# Side-chain edits to a minibinder against a cyanobacterial L,D-transpeptidase

A binder at this site has to satisfy two kinds of chemistry at once. The target, an L,D-transpeptidase from Cyanophyceae, presents exposed aromatic and proline side chains that invite nonpolar contact, alongside backbone groups and polar residues that need well-placed hydrogen-bond partners. Every structure and binding change described here is a computed prediction, not an experimental observation.

Target sequence: MTMRITIDLSDRRLTLYQGDTILHSYPIAVGREGWQTPTGEFEVQQMVQDPAWMNPFTREVIDGGHPRNPLGSYWIGFWTDGTNWVGMHGTPNPETVGTAASHGCIRLYNDDIQALFAQVRMGTPVTVVP

Starting minibinder, 92 residues: DRRRRARRLIRRAKRVRNRIVRLVQRMDPDDRRGRRRLRRLFRRKLRIVDRYVRVTGDEDARDSFFETFEYDPNTGTVIAIRDGSSYRDYFR

In the starting model, the binder's first helix lies against the target's Gly34 and Trp35, and its second helix covers the target's Pro56 and Phe57. Its first strand pairs with the backbone of target Ala52 and Met54, while its second strand and the following loop run from target Trp85 to His103 and Cys105. Each round edits the template, meaning the best design so far, and is judged against it.

## The helical face

In round 1, predicted binding of the target deteriorates sharply after R3E, and the binder can no longer be placed reliably. Binder Arg3, early in the first helix, has no lasting contact with the target, so the contacts do not explain the result. The charge reversal may disturb longer-range electrostatics.

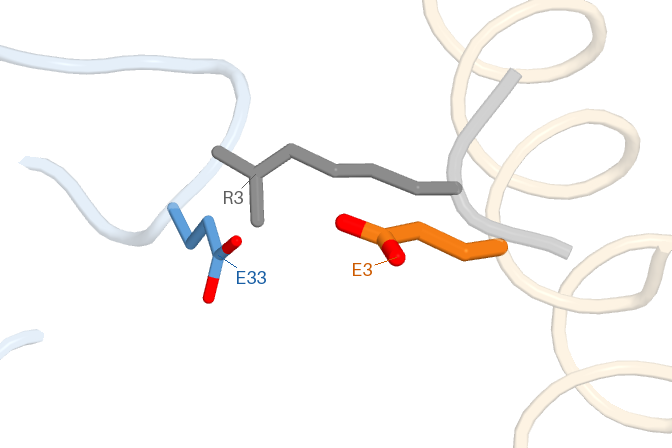
R3E near target Glu33, with the old side chain in gray, the new one in orange and the target's residues in blue. The close-ups each come from a single predicted structure, whose polar contacts are dashed; the text follows the consensus of the predictions, so the two can differ.

Once L38F is made in round 2, the binder is expected to grip the target far more loosely than the template does, and its position becomes uncertain. Leu38, in the binder's second helix, rests on the target's Pro56 and Phe57. Phenylalanine is also nonpolar, but its broad, rigid ring may not fit where the branched leucine does.

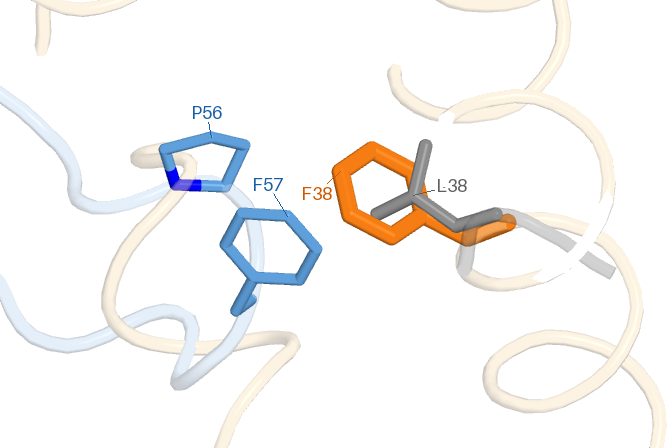
L38F, laid onto the earlier design's pose, with target Pro56 and Phe57.

The round 3 variant, with I10Y, K14Y and D83E, shows greatly reduced predicted binding and no dependable placement. In the template, binder Ile10 and Lys14 lie against the target's Trp35, with Lys14 hydrogen bonding to the backbone of target Gly34. The binder's loop residue Asp83 hydrogen bonds to target His89 and forms a salt bridge with target Arg107. Bulky rings could crowd the helical contact and a longer acid could overshoot its partners, but these effects cannot be separated.

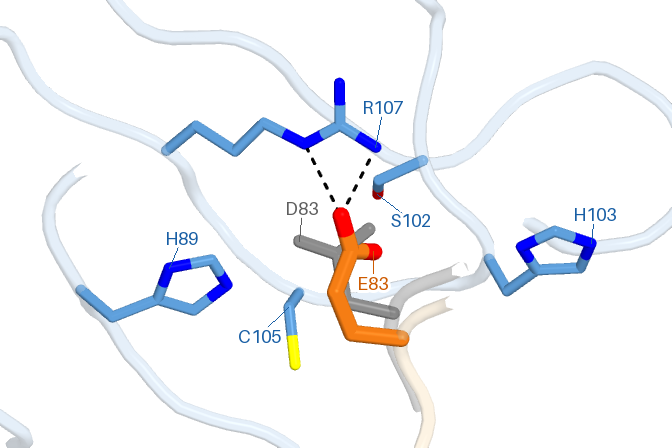
D83E with target His89, Ser102, His103, Cys105 and Arg107.

## The strands and their flanking loops

For A61G, F65M and Y71F in round 4, the model expects binding to fall steeply. Binder position 61, in the third helix, only grazes target Arg32 either way. The binder's Phe65 contacts target Trp35 and His103, whereas methionine merely brushes Trp35. Binder Phe71 keeps the tyrosine's backbone bond to target Ala52 and its contact with target Val61. Helix destabilization by glycine or loss of the tyrosine hydroxyl could contribute, though neither is tested alone.

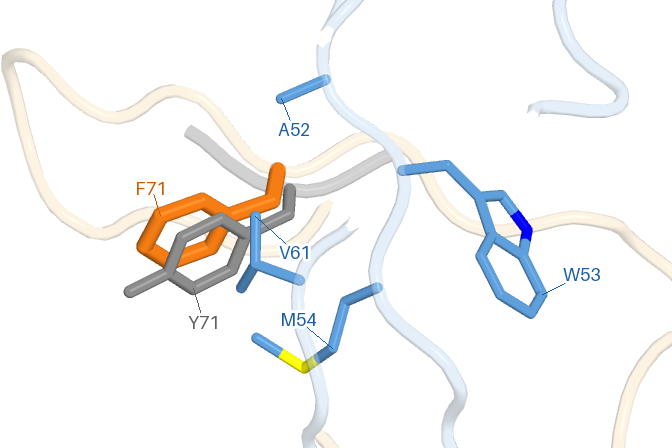
Y71F with target Ala52, Trp53, Met54 and Val61.

Round 5 combines F65P, A80G and R82L, which are predicted to make the binder stick much less tightly, leaving its placement in doubt. In the template, binder Ala80 and Arg82 both pair with the backbone of target Trp85, and Arg82 also bonds to the backbone of target Gly104 and Cys105. Proline at binder position 65 restricts a loop, glycine loosens a strand, and leucine lacks arginine's polar tip, so there are several possible causes.

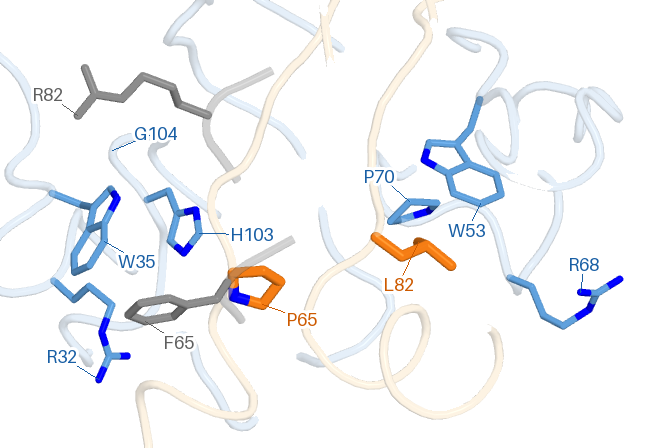
R82L and F65P, laid onto the earlier design's pose, with target residues including Trp35, Trp53, His103 and Gly104.

Carrying E70L, I79Q and R82G in round 6, the modelled complex appears more stable than the template. Binder Leu70, in the first strand, keeps the glutamate's contacts with target Pro51 and Leu71 and adds target Trp75, a nonpolar setting that should suit leucine. Binder Gln79 stays against target Trp85 and gains a hydrogen bond to target Gln46. Binder Gly82 gives up arginine's side-chain contacts, but its backbone bonds to target Trp85, His103, Gly104 and Cys105, suggesting that the main chain is what matters here. The gain belongs to the edits jointly, and this variant becomes the template.

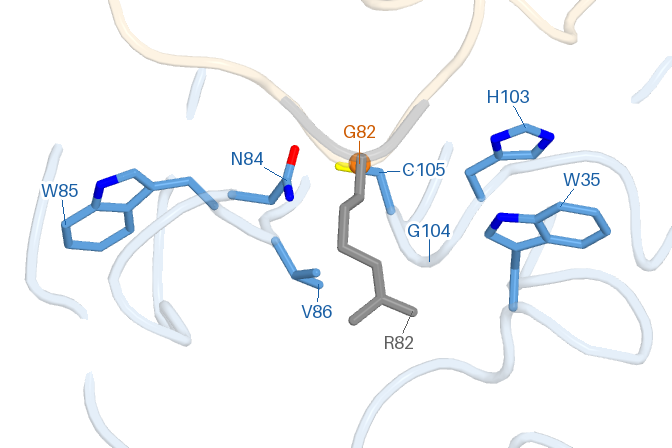
R82G with target residues including Trp85, His103, Gly104 and Cys105.

In round 7, computed binding deteriorates markedly after A13L, Q79I and G84P. Binder Leu13 newly reaches target Trp35 and binder Pro84 reaches target His103, but returning to Ile79 removes the hydrogen bond to target Gln46. Binder Asp83 also loses close contact with target His89, perhaps because the adjacent proline constrains the loop. Added nonpolar contact does not guarantee a predicted gain.

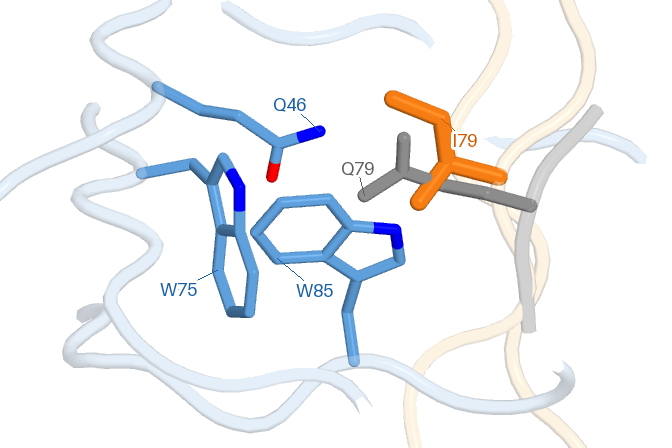
Q79I with target Gln46, Trp75 and Trp85.

With P29K in round 8, the binder is expected to grip the target about as tightly as the template does. Proline and lysine in this binder loop both just skim target Arg59, which suggests a tolerant, peripheral position. The template is retained.

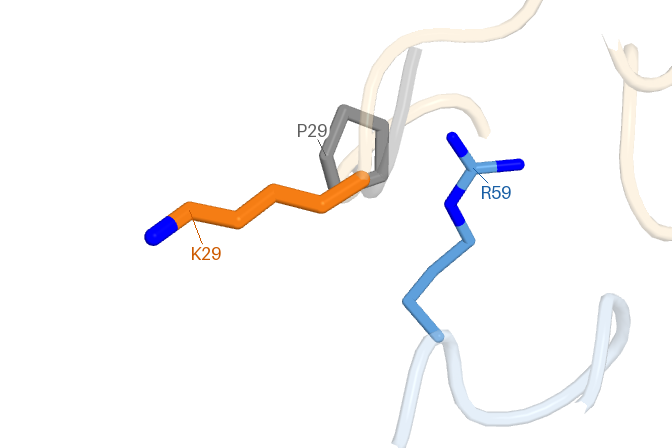
P29K with target Arg59.

The round 9 variant, with L38S, Y71F and A80G, shows much weaker predicted binding. The small, polar Ser38 of the binder loses leucine's hold on target Pro56 and Phe57. Binder Gly80 keeps its backbone bond to target Trp85 but no longer touches target Asn84, while binder Phe71 preserves the tyrosine's contacts. Uncovering the nonpolar patch is a plausible cause, although Y71F and A80G have each appeared in another weakened variant.

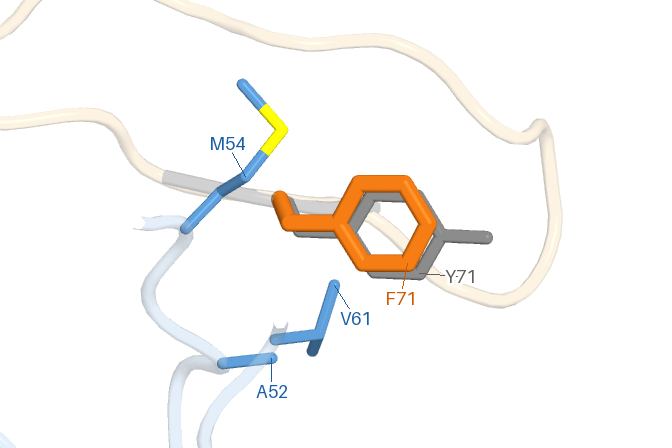
Y71F with target Ala52, Met54 and Val61.

For Q79N in round 10, the model expects binding to fall. The binder's asparagine still lies against target Trp85 but makes no hydrogen bond to target Gln46. Since the amide is kept and the side chain is only a methylene shorter, this single edit suggests that glutamine's reach matters.

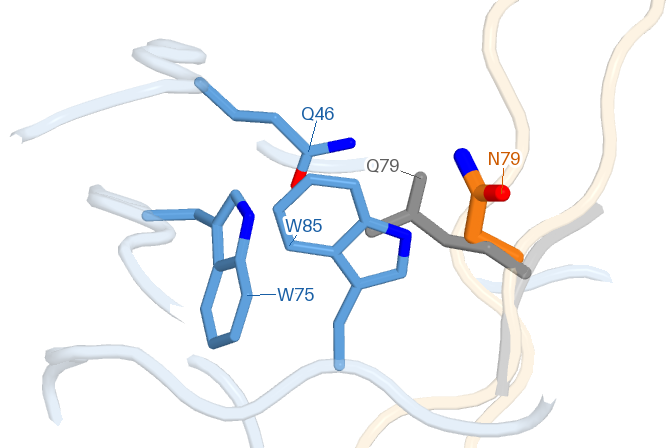
Q79N with target Gln46, Trp75 and Trp85.

## The surface from target Trp53 to Phe57

Together, L38W, F42I and F69L in round 11 are predicted to make the binder stick far less tightly. Binder Trp38 keeps contact with target Pro56 and Phe57 and adds a hydrogen bond to the Pro56 backbone. Binder Ile42 still meets target Phe57, and binder Leu69 retains the strand pairing with target Met54. However, binder Val24 and Arg39 lose their contacts with this patch. As with phenylalanine, a large ring at binder position 38 may disturb the neighbouring side chains, though it is not isolated here.

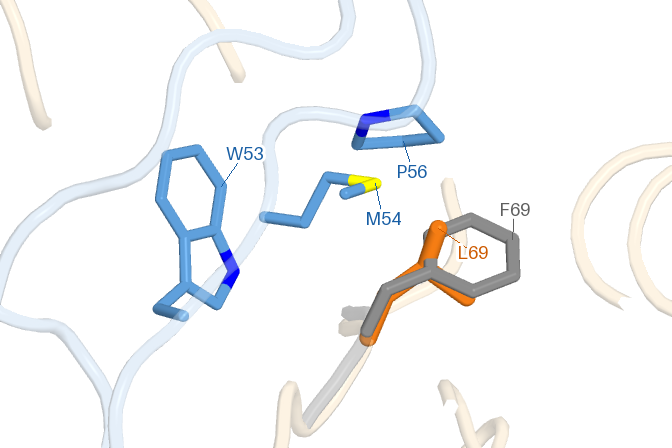
F69L with target Trp53, Met54 and Pro56.

With I10G, F69W and S85Y in round 12, the computed complex appears less stable than the template. Binder Gly10 gives up most of isoleucine's contact with target Gly34 and Trp35. Binder Trp69 keeps the phenylalanine's contacts, but binder Val24 and Leu38 come away from target Pro56. Binder Tyr85 settles against target Trp53 and Pro70, which serine scarcely reaches, and bonds to the backbone of target Arg68. The losses apparently outweigh this addition.

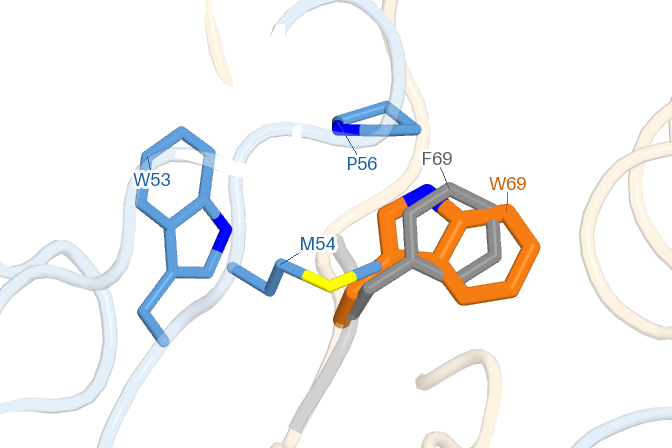
F69W with target Trp53, Met54 and Pro56.

In round 13, predicted binding remains comparable after Y52F, T68N and F69L, and the template stays. Binder position 52 loses only a glancing contact with target Glu33. Binder Asn68 trades threonine's nonpolar contact with target Trp53 and Pro70 for a hydrogen bond to Trp53. Binder Leu69 again pairs with target Met54 and touches target Pro56. Its apparent tolerance here points toward the second-helix edits as the cause in round 11.

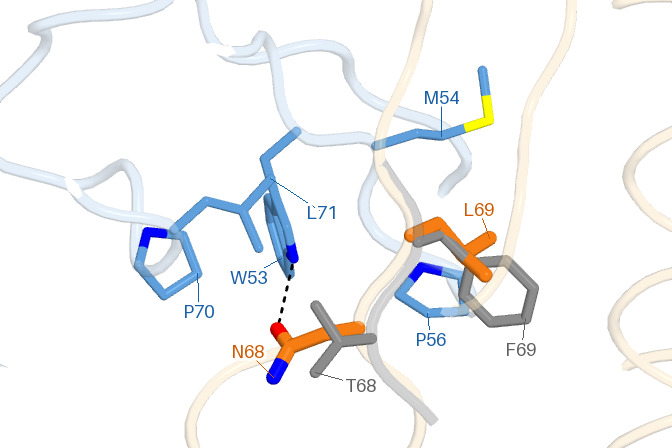
F69L and T68N with target Trp53, Met54, Pro56, Pro70 and Leu71.

Once R39K is made in round 14, the binder should, by prediction, hold the target about as firmly as the template does. Binder Arg39 leans on target Phe57, whereas lysine keeps the charge but hardly reaches the ring. That contact seems to contribute little, and the edit is not kept.

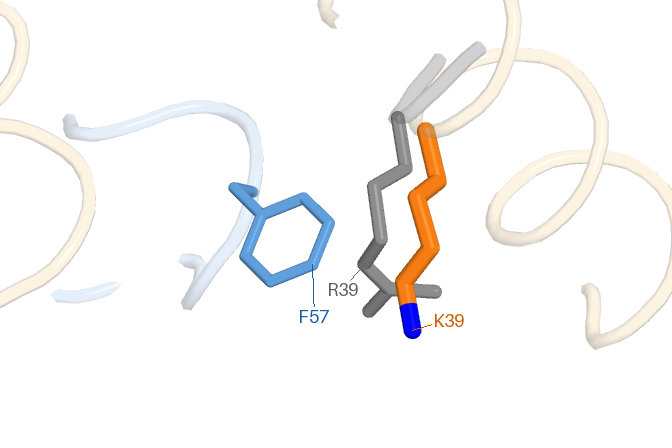
R39K with target Phe57.

## The binder's loops and adjoining residues

In round 15, the F65A variant shows improved predicted binding and becomes the template. The binder's Phe65 lies against target Trp35 and His103, while alanine only brushes His103, and binder Ala13 now meets Trp35. Removing the ring may let the first helix settle closer. The earlier methionine and proline came with other edits, so they say little about this position by itself.

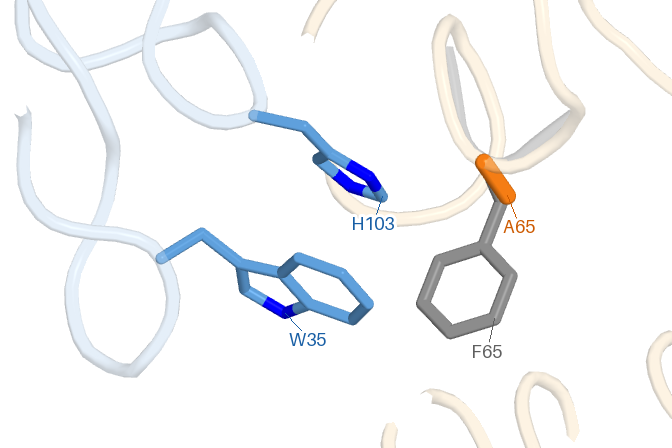
F65A with target Trp35 and His103.

For I81H in round 16, the model expects a large fall in binding. Binder Ile81 sits among target Leu71, Trp75 and Cys105. Histidine keeps these neighbours and adds target Trp85 and His89, while binder Asp83 loses contact with target Ser102. The likely cost is burying a polar ring, with no hydrogen-bond partner evident, in a largely nonpolar recess.

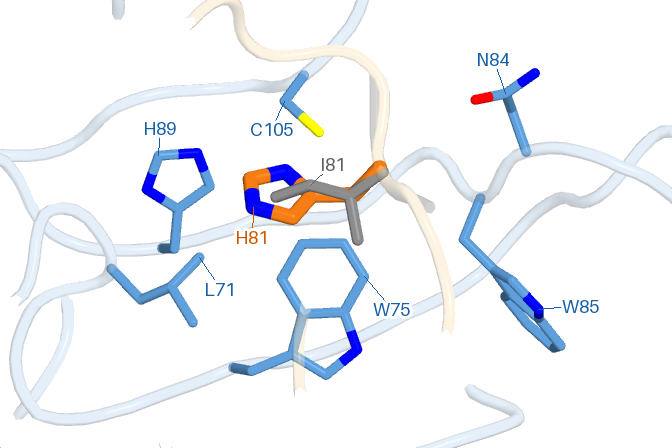
I81H with target Leu71, Trp75, Asn84, Trp85, His89 and Cys105.

In round 17, F42L, A61I and Y71E are predicted to make the binder stick much less tightly, and it shifts on the target. Binder Leu42 still meets target Phe57, and binder Ile61 only grazes the target. Binder Glu71 loses both the tyrosine's backbone bond to target Ala52 and its contact with target Met54 and Val61. Binder Gly82 also loses its bonds to target His103, Gly104 and Cys105. A charge on that nonpolar surface plausibly dislodges the strand, though the other edits may contribute.

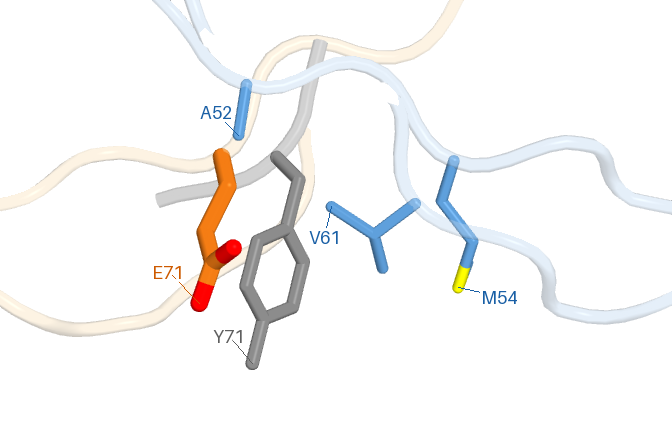
Y71E with target Ala52, Met54 and Val61.

Carrying P29K, T68V and Y87R in round 18, the modelled complex appears more stable than the template, and all three edits are kept. Binder Val68 holds threonine's contacts with target Trp53, Pro70 and Leu71, with a methyl replacing the hydroxyl, which may better suit those neighbours. Binder Lys29 only skims target Arg59, and binder position 87 has no lasting target contact before or after. P29K alone was neutral on an earlier template, but the contacts do not settle which edit is responsible.

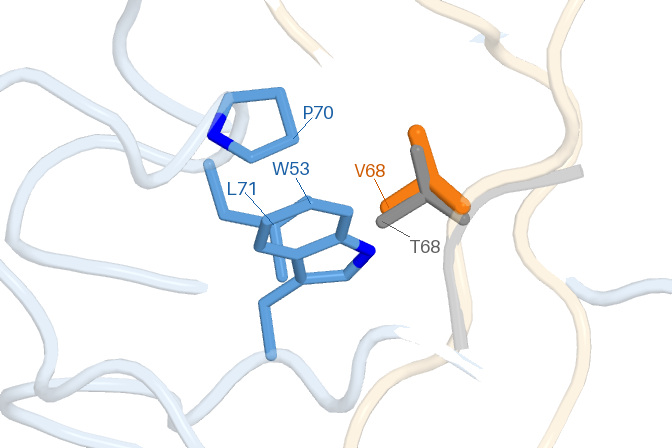
T68V with target Trp53, Pro70 and Leu71.

## What the target asks of a binder

The best design is the round 18 variant, which differs from the start by P29K, F65A, T68V, E70L, I79Q, R82G and Y87R. It is predicted to bind far better than the starting design, and its interface is modelled with confidence.

Final sequence: DRRRRARRLIRRAKRVRNRIVRLVQRMDKDDRRGRRRLRRLFRRKLRIVDRYVRVTGDEDARDSAFEVFLYDPNTGTVQAIGDGSSRRDYFR

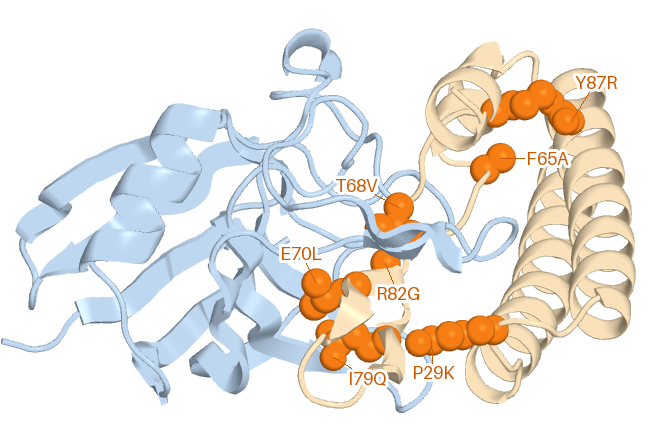
The final complex, with the target in pale blue, the binder in pale orange and the side chains that differ from the start as orange spheres.

The predictions favor a binder anchored through its backbone, with binder residues 69 and 71 paired to target Met54 and Ala52, residue 80 to target Trp85, and Gly82 to target Trp85 and His103 through Cys105. Around these anchors they favor closely fitted nonpolar side chains: binder Leu38 on target Pro56 and Phe57, and binder Ile81 by target Trp75. Binder Ile10, Phe42, Val68, Leu70 and Tyr71 fit the same picture, although they were changed only in combinations. Polar groups are favored where they reach a partner, as binder Gln79 does with target Gln46 and binder Asp83 with target His89 and Arg107. At binder position 65, alanine is preferred to phenylalanine.

On the binder, the predictions argue against an aromatic ring at 38, histidine at 81, a shorter amide at 79 and glutamate at 3. Less directly, they also disfavor serine at 38, a charge at 71 and glycine at 10 or 80. Throughout, the modelled fit of a side chain appears to matter more than how much of the target it touches.